The target was a putative bacterial ThiS family domain protein, and the site a mostly helical patch on its surface. The binder was an antibody Fv.

Target sequence: MTPSGGLAMNIVLSGVLQKYAQYQREHSLAAETVQEAIQLLVGRFPAMGNVLLDSAGHPRKVHRMFLNGHQISPEQVGQCVKQEDRLEILTAIAGG

Starting Fv: VH: QVQLQESGPGLVKPSQTLSLTCSFSGFPLNKPSLGIGWIRQPSGKGLEWLAYINIEDVKIYNPSLKSRLTISKDTSKNQVSLKITSVTAADTAVYFCARFYDNILEYWGQGTLVTVSS VL: DIQMTQSTSSLSASVGDRVTITCRASQRVSSFVAWYQQKPGKAVKLLIYYASKLQSGVPSRFSGSGSGTDYTLTISSLQQEDFATYFCQQNTGFRYTFGQGTKLEIK

Predicted starting complex, target first:
């Protein structure tokens, strides 16, 4: 079940992260913030949790995130998202 | 209909290993977003999450207890087991298992009391 | 470590009352807050998930609201069967933490 009033945005995975999401590259999620979208994705694919998030539940710094082409930092995941926004997550290990 | 039932020893002596089993019915563990986990409640206290397991054998533990916990599953029997080593009186609690779906604890068992008594 | 705090441990009310139970997170948890009802000897029952979504089979007199760090469960017209203990819970990063509970008692 998705959050009330949530908008469908997309997370695009590259590199090794796709392995933890059954090799699916694009994920449509009804979320209102970047952090919600990430948490919904990890709920779908719990195997990704430790790879993507640290023990406090924040994105690990090895992952670079781009919201509609603009890089965002882990401190900016509370940022709101709109329908059809696109969050790309790139892992330095997977070709940074 | 979804049902979960906990079974455990009732009484365990300090320093021993506590073993619990969750038997579930009405659904299979058939997708990554679906899992079984354990929560406990000491008498008169709040709820504390312990562990989670899903069909892919992804195991997630409460970090404060991780060194003492082992979760496992037997999908042919629709069972999930939890072991807690080196128990003390602080481990006396009602233990619940629950079905997790997309990070939501949808359905809970009725709980089983375990007392750790010397 | 996200702590969930229910500042009221016990609340007295009468049948028909509007009751509000509050929960505060030690840091932002977005909308990943759930509310549960616990009665002695019974399975814990999910009422509200994602802060405001009503679980199937739960009466419409229950509602949830909130954002950021402050969340509420509201019972619009208290019924006899609603006297129980209510817990909030958050699940950021597979780190499930629960409030201490608010016991709702007959006045």

Binder residues carry the prefix H: (heavy chain) or L: (light chain), target residues carry none, and numbering is sequential along each chain. The site centred on the stretch from E36 to A47, with the light chain covering E36, Q39 and L40 and the heavy chain reaching R44, P46 and A47.

All structures and binding effects were computed, not measured. Each variant was made from and compared with the template, the best design up to that point.

## Variant 1: H:D102E

H:D102E, in CDR-H3, greatly improved the modelled interface and entered the template. Aspartate had only grazed M1, G43 and R44, whereas glutamate packed against G43 and R44. The extra methylene probably brought the acid within better reach of the arginine. Elsewhere, H:N103 gained a hydrogen bond to Q39, L:F94 moved from P46 to G43, and H:Y52 lost its packing on P46.

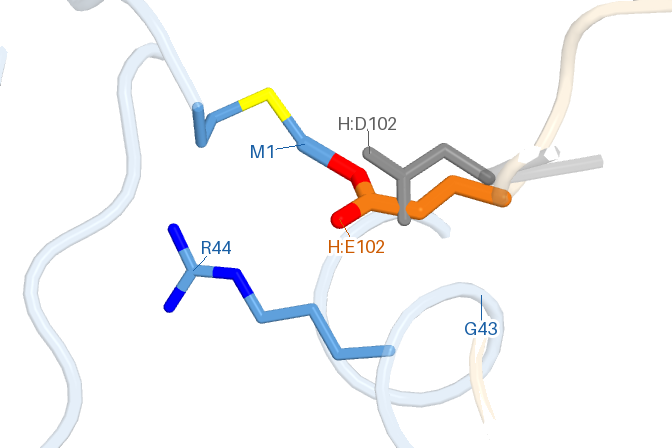
H:D102E beside M1, G43 and R44, with the old side chain gray, the new one orange and target residues blue. In every panel, a dashed line is a polar contact in that particular model; some don't hold up in repeat predictions, and the text doesn't count them.

## Variant 2: H:Y101D

H:Y101D scored far below the template. This CDR-H3 tyrosine had merely brushed M1, and aspartate made no lasting contact. However, H:E102 came away from R44 and H:N103 lost its hydrogen bond to Q39, suggesting that the ring supported the loop.

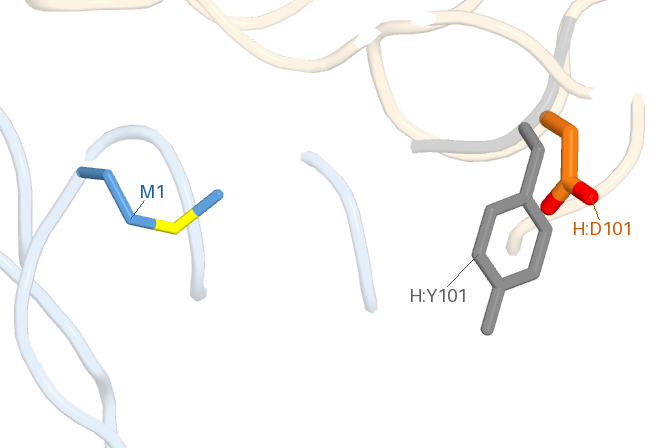
H:Y101D shown with M1.

## Variant 3: H:S33Y

H:S33Y left predicted affinity about the same and was not kept. Serine and tyrosine both lay against R44 from CDR-H1, so the ring's bulk brought no new partner.

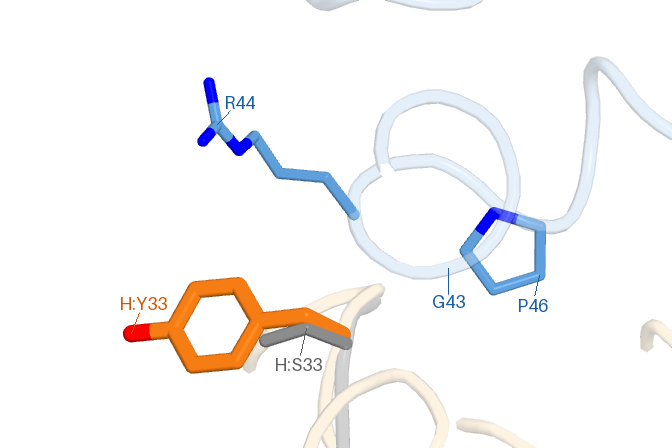
H:S33Y near G43, R44 and P46.

## Variant 4: H:E56Y

H:E56Y, in CDR-H2, gave a poorer predicted binder. Glutamate had skimmed A47, while tyrosine hydrogen-bonded to Q22 in a target loop. Nearby packing increased, but H:N103 and L:N91 lost hydrogen bonds to Q39, which may have outweighed the gains.

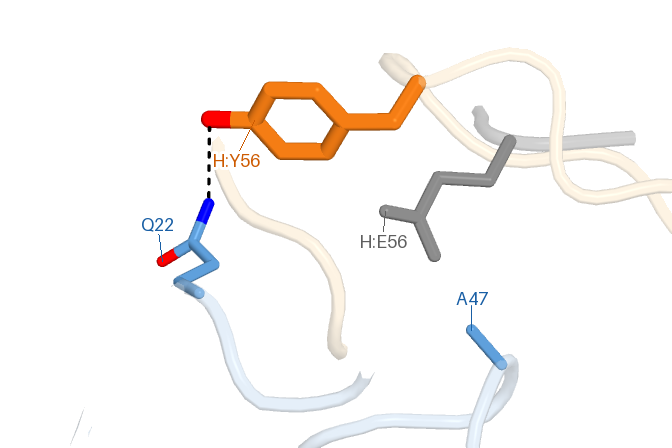
H:E56Y with Q22 and A47.

## Variant 5: H:N103D

H:N103D was expected to reduce affinity sharply. Asparagine had hydrogen-bonded to Q39, and with aspartate the complex could not be placed reliably. Losing the amide donor or adding a charge beside H:E102 may have been responsible.

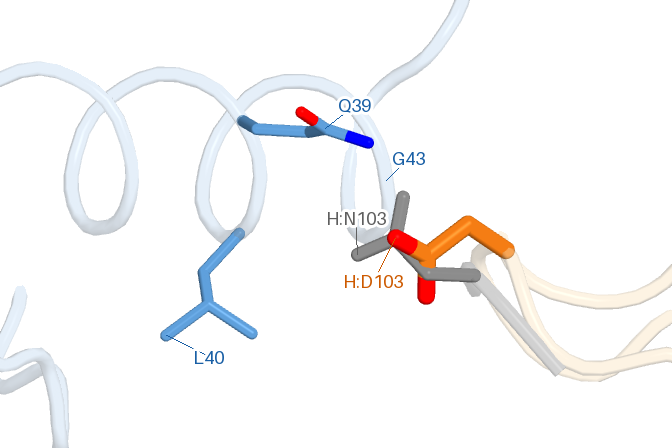
H:N103D laid onto the template's pose, with Q39, L40 and G43.

## Variant 6: L:S30R

With L:S30R, in CDR-L1, the modelled interface deteriorated. Serine had hardly reached E36 and Q39, whereas arginine packed against E36. The charges were complementary, but the hydrogen bond from H:N103 to Q39 disappeared, possibly costing more than the new contact supplied.

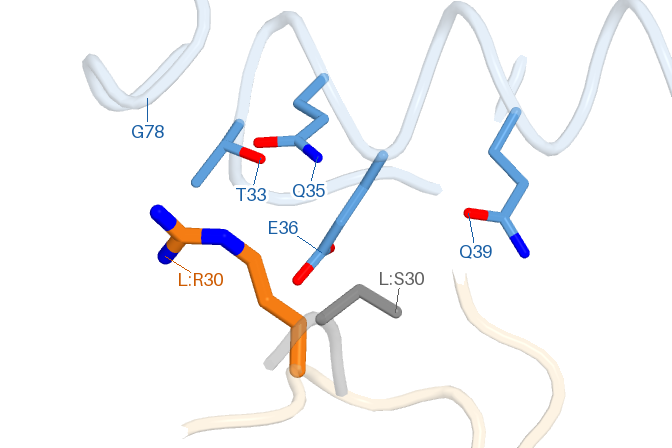
L:S30R near Q35, E36 and Q39.

## Variant 7: L:N91S

L:N91S scored about level with the template and was set aside. This CDR-L3 position lost its side-chain hydrogen bond to Q39 but kept the backbone one, so the side-chain amide appeared dispensable.

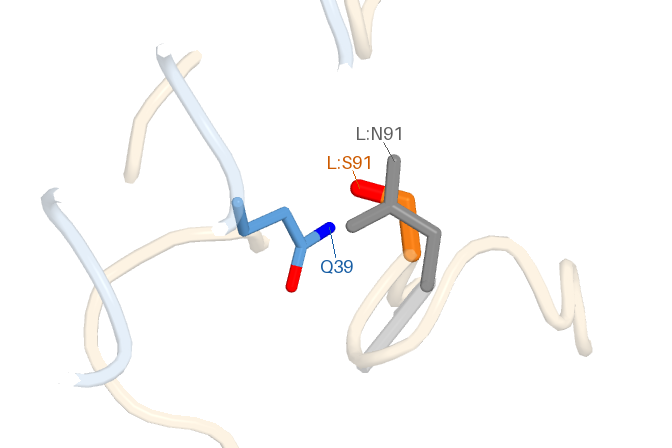
L:N91S beside Q39.

## Variant 8: L:F32H

L:F32H made a much poorer predicted binder. Phenylalanine had rested across E36, Q39 and L40, and histidine gave up L40. Hydrogen bonds from L:S31 to E36 and H:N103 to Q39 also went, despite added packing on P46. The smaller, more polar ring probably covered this helix face less well.

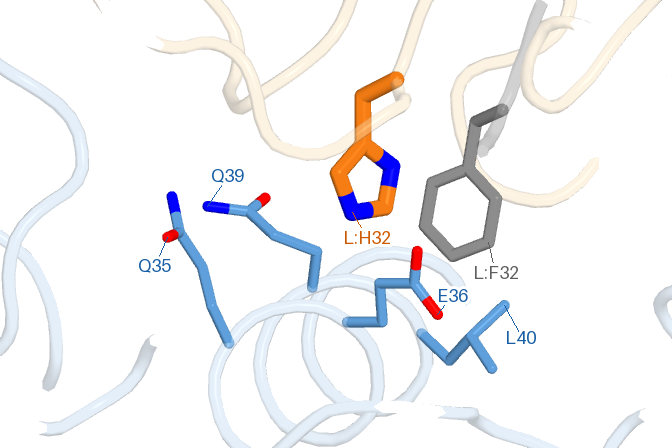
L:F32H with E36, Q39 and L40.

## Variant 9: H:N103M

H:N103M was expected to enhance affinity and was carried forward. It exchanged the hydrogen bond to Q39 for packing against G43. Glycine leaves a hollow on a helix surface, which the flexible, nonpolar methionine plausibly filled.

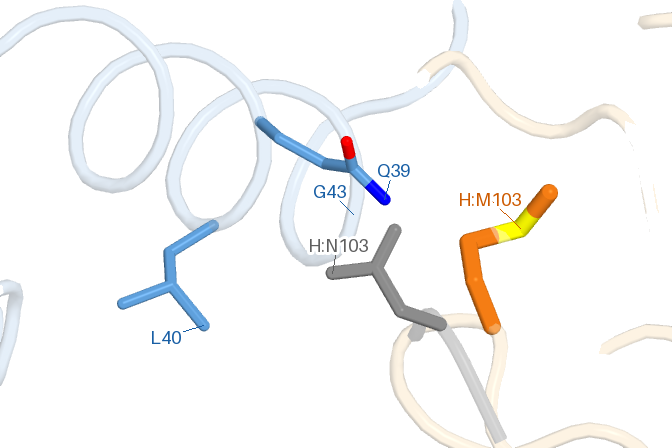
H:N103M beside Q39, L40 and G43.

## Variant 10: H:P32K

The modelled interface deteriorated severely with H:P32K. Proline had lightly touched Q22, R44 and P46, and lysine only grazed Q22 and P46. Packing of H:S33 on R44 and H:M103 on G43 was lost. Proline's rigidity may have shaped CDR-H1, or a positive charge may have been unwelcome near R44.

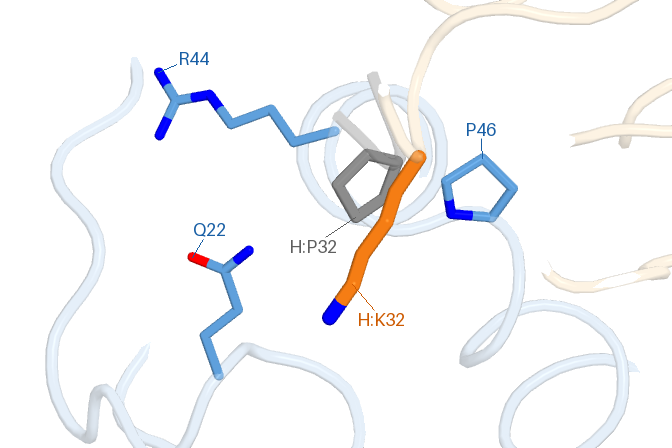
H:P32K with Q22, R44 and P46.

## Variant 11: L:N91Y

L:N91Y was a comparable predicted binder and was not adopted. The pose shifted, and L:Y50 traded packing on L40 for a hydrogen bond to E36. Like serine, tyrosine retained only the backbone hydrogen bond to Q39, again suggesting that the side chain mattered little.

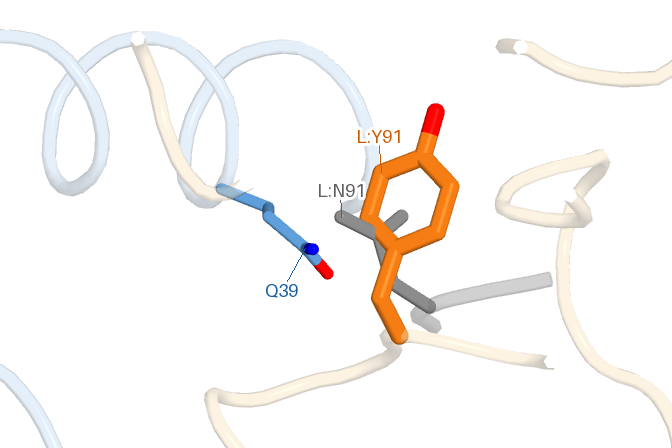
L:N91Y next to Q39.

## Variant 12: H:Y52E

H:Y52E scored far below the template. Tyrosine had made only glancing contact with P46, and glutamate yielded no dependable pose, so the contacts did not explain the drop. The ring may have had a structural role in CDR-H2.

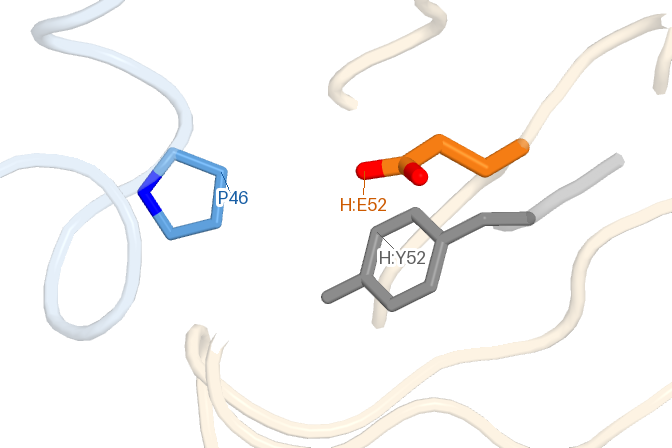
H:Y52E shown with P46.

## Variant 13: H:L105I and L:S31I

Together, H:L105I and L:S31I gave a better predicted binder, which became the template. L:S31 had hydrogen-bonded to E36, whereas L:I31 packed on E36 and L40, and neighbouring L:S30 took up a hydrogen bond to E36. Neither H:L105 nor H:I105 held a target contact. Nonpolar cover for L40 was a plausible cause, but neither edit was tested alone.

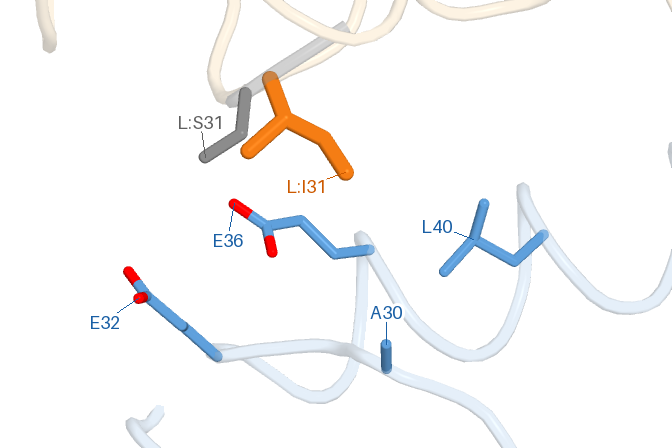
L:S31I near A30, E32, E36 and L40.

## Variant 14: H:N54I

H:N54I, in CDR-H2, was expected to reduce affinity. Isoleucine packed against P46, which asparagine had scarcely reached, but L:F94 lost its contact with G43. Added bulk at this edge may have disturbed the fit at the centre.

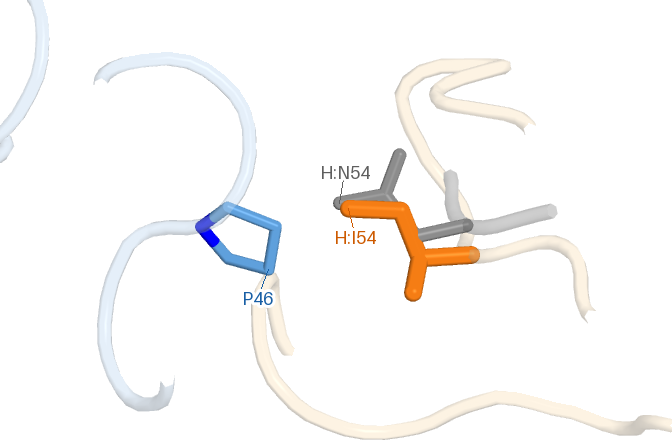
H:N54I beside P46.

## Variant 15: L:F32Y

L:F32Y was a far poorer predicted binder. Tyrosine preserved the packing on E36, Q39 and L40 and added hydrogen bonds to the backbone of E36 and L40, so the contacts offered no explanation. Burying a hydroxyl against an already hydrogen-bonded helix may have been costly.

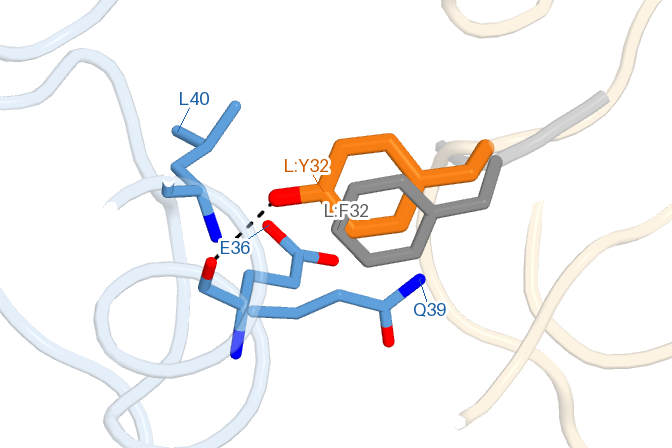
L:F32Y with E36, Q39 and L40.

## Variant 16: H:I104V and L:T92I

Combining H:I104V and L:T92I left predicted affinity essentially unchanged, and neither was kept. H:V104 packed on M1, where isoleucine had made no stable contact. L:I92 stayed peripheral, brushing Q35 as well as Q39, and L:S30 lost packing on E36. The edits could have been neutral or have offset each other.

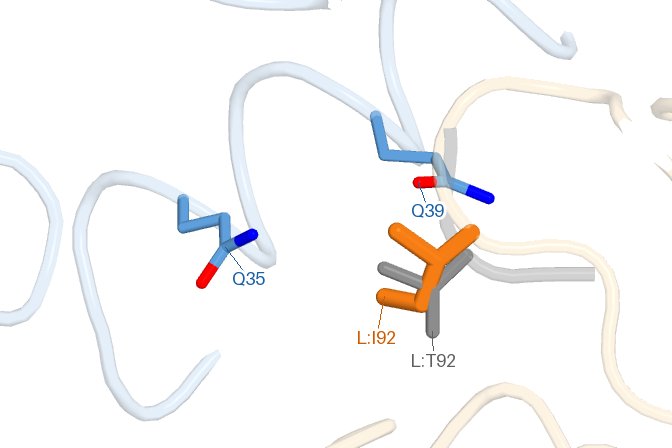
L:T92I near Q35 and Q39.

## Variant 17: H:V58A

H:V58A scored on a par with the template, which was retained. Alanine met P46 and A47 as valine had, so a methyl group seemed sufficient. Meanwhile, H:Y52 gained packing on P46 and H:E102 lost it on G43.

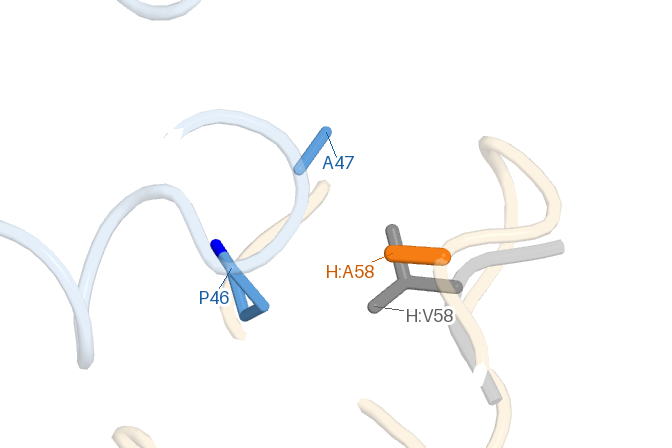
H:V58A beside P46 and A47.

## Variant 18: L:F32N

With L:F32N, the modelled interface deteriorated greatly. Phenylalanine's packing across E36, Q39 and L40 dwindled to faint contact with Q39 and L40. The small polar amide apparently could not replace the ring's broad surface.

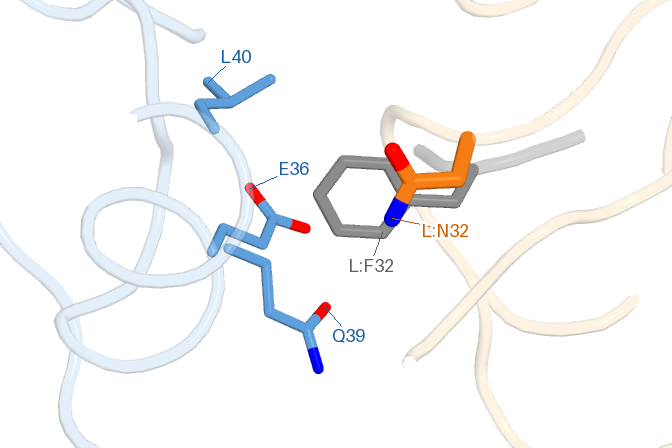
L:F32N with E36, Q39 and L40.

## The resulting design

Variant 13 was the best overall and a far better predicted binder than the start, with a confidently modelled interface. It carried H:D102E, H:N103M, H:L105I and L:S31I.

Final Fv: VH: QVQLQESGPGLVKPSQTLSLTCSFSGFPLNKPSLGIGWIRQPSGKGLEWLAYINIEDVKIYNPSLKSRLTISKDTSKNQVSLKITSVTAADTAVYFCARFYEMIIEYWGQGTLVTVSS VL: DIQMTQSTSSLSASVGDRVTITCRASQRVSIFVAWYQQKPGKAVKLLIYYASKLQSGVPSRFSGSGSGTDYTLTISSLQQEDFATYFCQQNTGFRYTFGQGTKLEIK

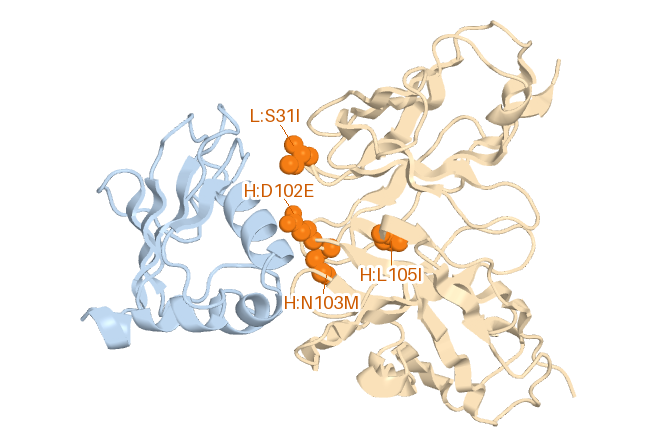
The whole final complex, with the target pale blue, the binder pale orange and side chains that differ from the start as orange spheres.

## What the predictions favored

On the light chain, the predictions favored nonpolar cover for the helix face at E36, Q39 and L40. L:F32 was far preferable to histidine, tyrosine or asparagine. In the best design, L:I31 and L:Y50 joined it on L40, L:S30 hydrogen-bonded to E36, and L:F94 covered Q39, V42 and G43. The backbones of L:N91 and L:G93 held Q39.

On the heavy chain, they favored long side chains over G43 and R44: glutamate at H:102 and methionine at H:103. H:S33 and H:V58, like L:N91, tolerated the replacements tried without benefit.

The predictions argued against aspartate at H:101 through H:103 and against the charged replacements of H:P32 and H:Y52, even where the original residue had made little contact. They also disfavored L:S30R, H:N54I and H:E56Y, each of which gained a contact at the rim while the binder lost part of its hold on Q39 or G43.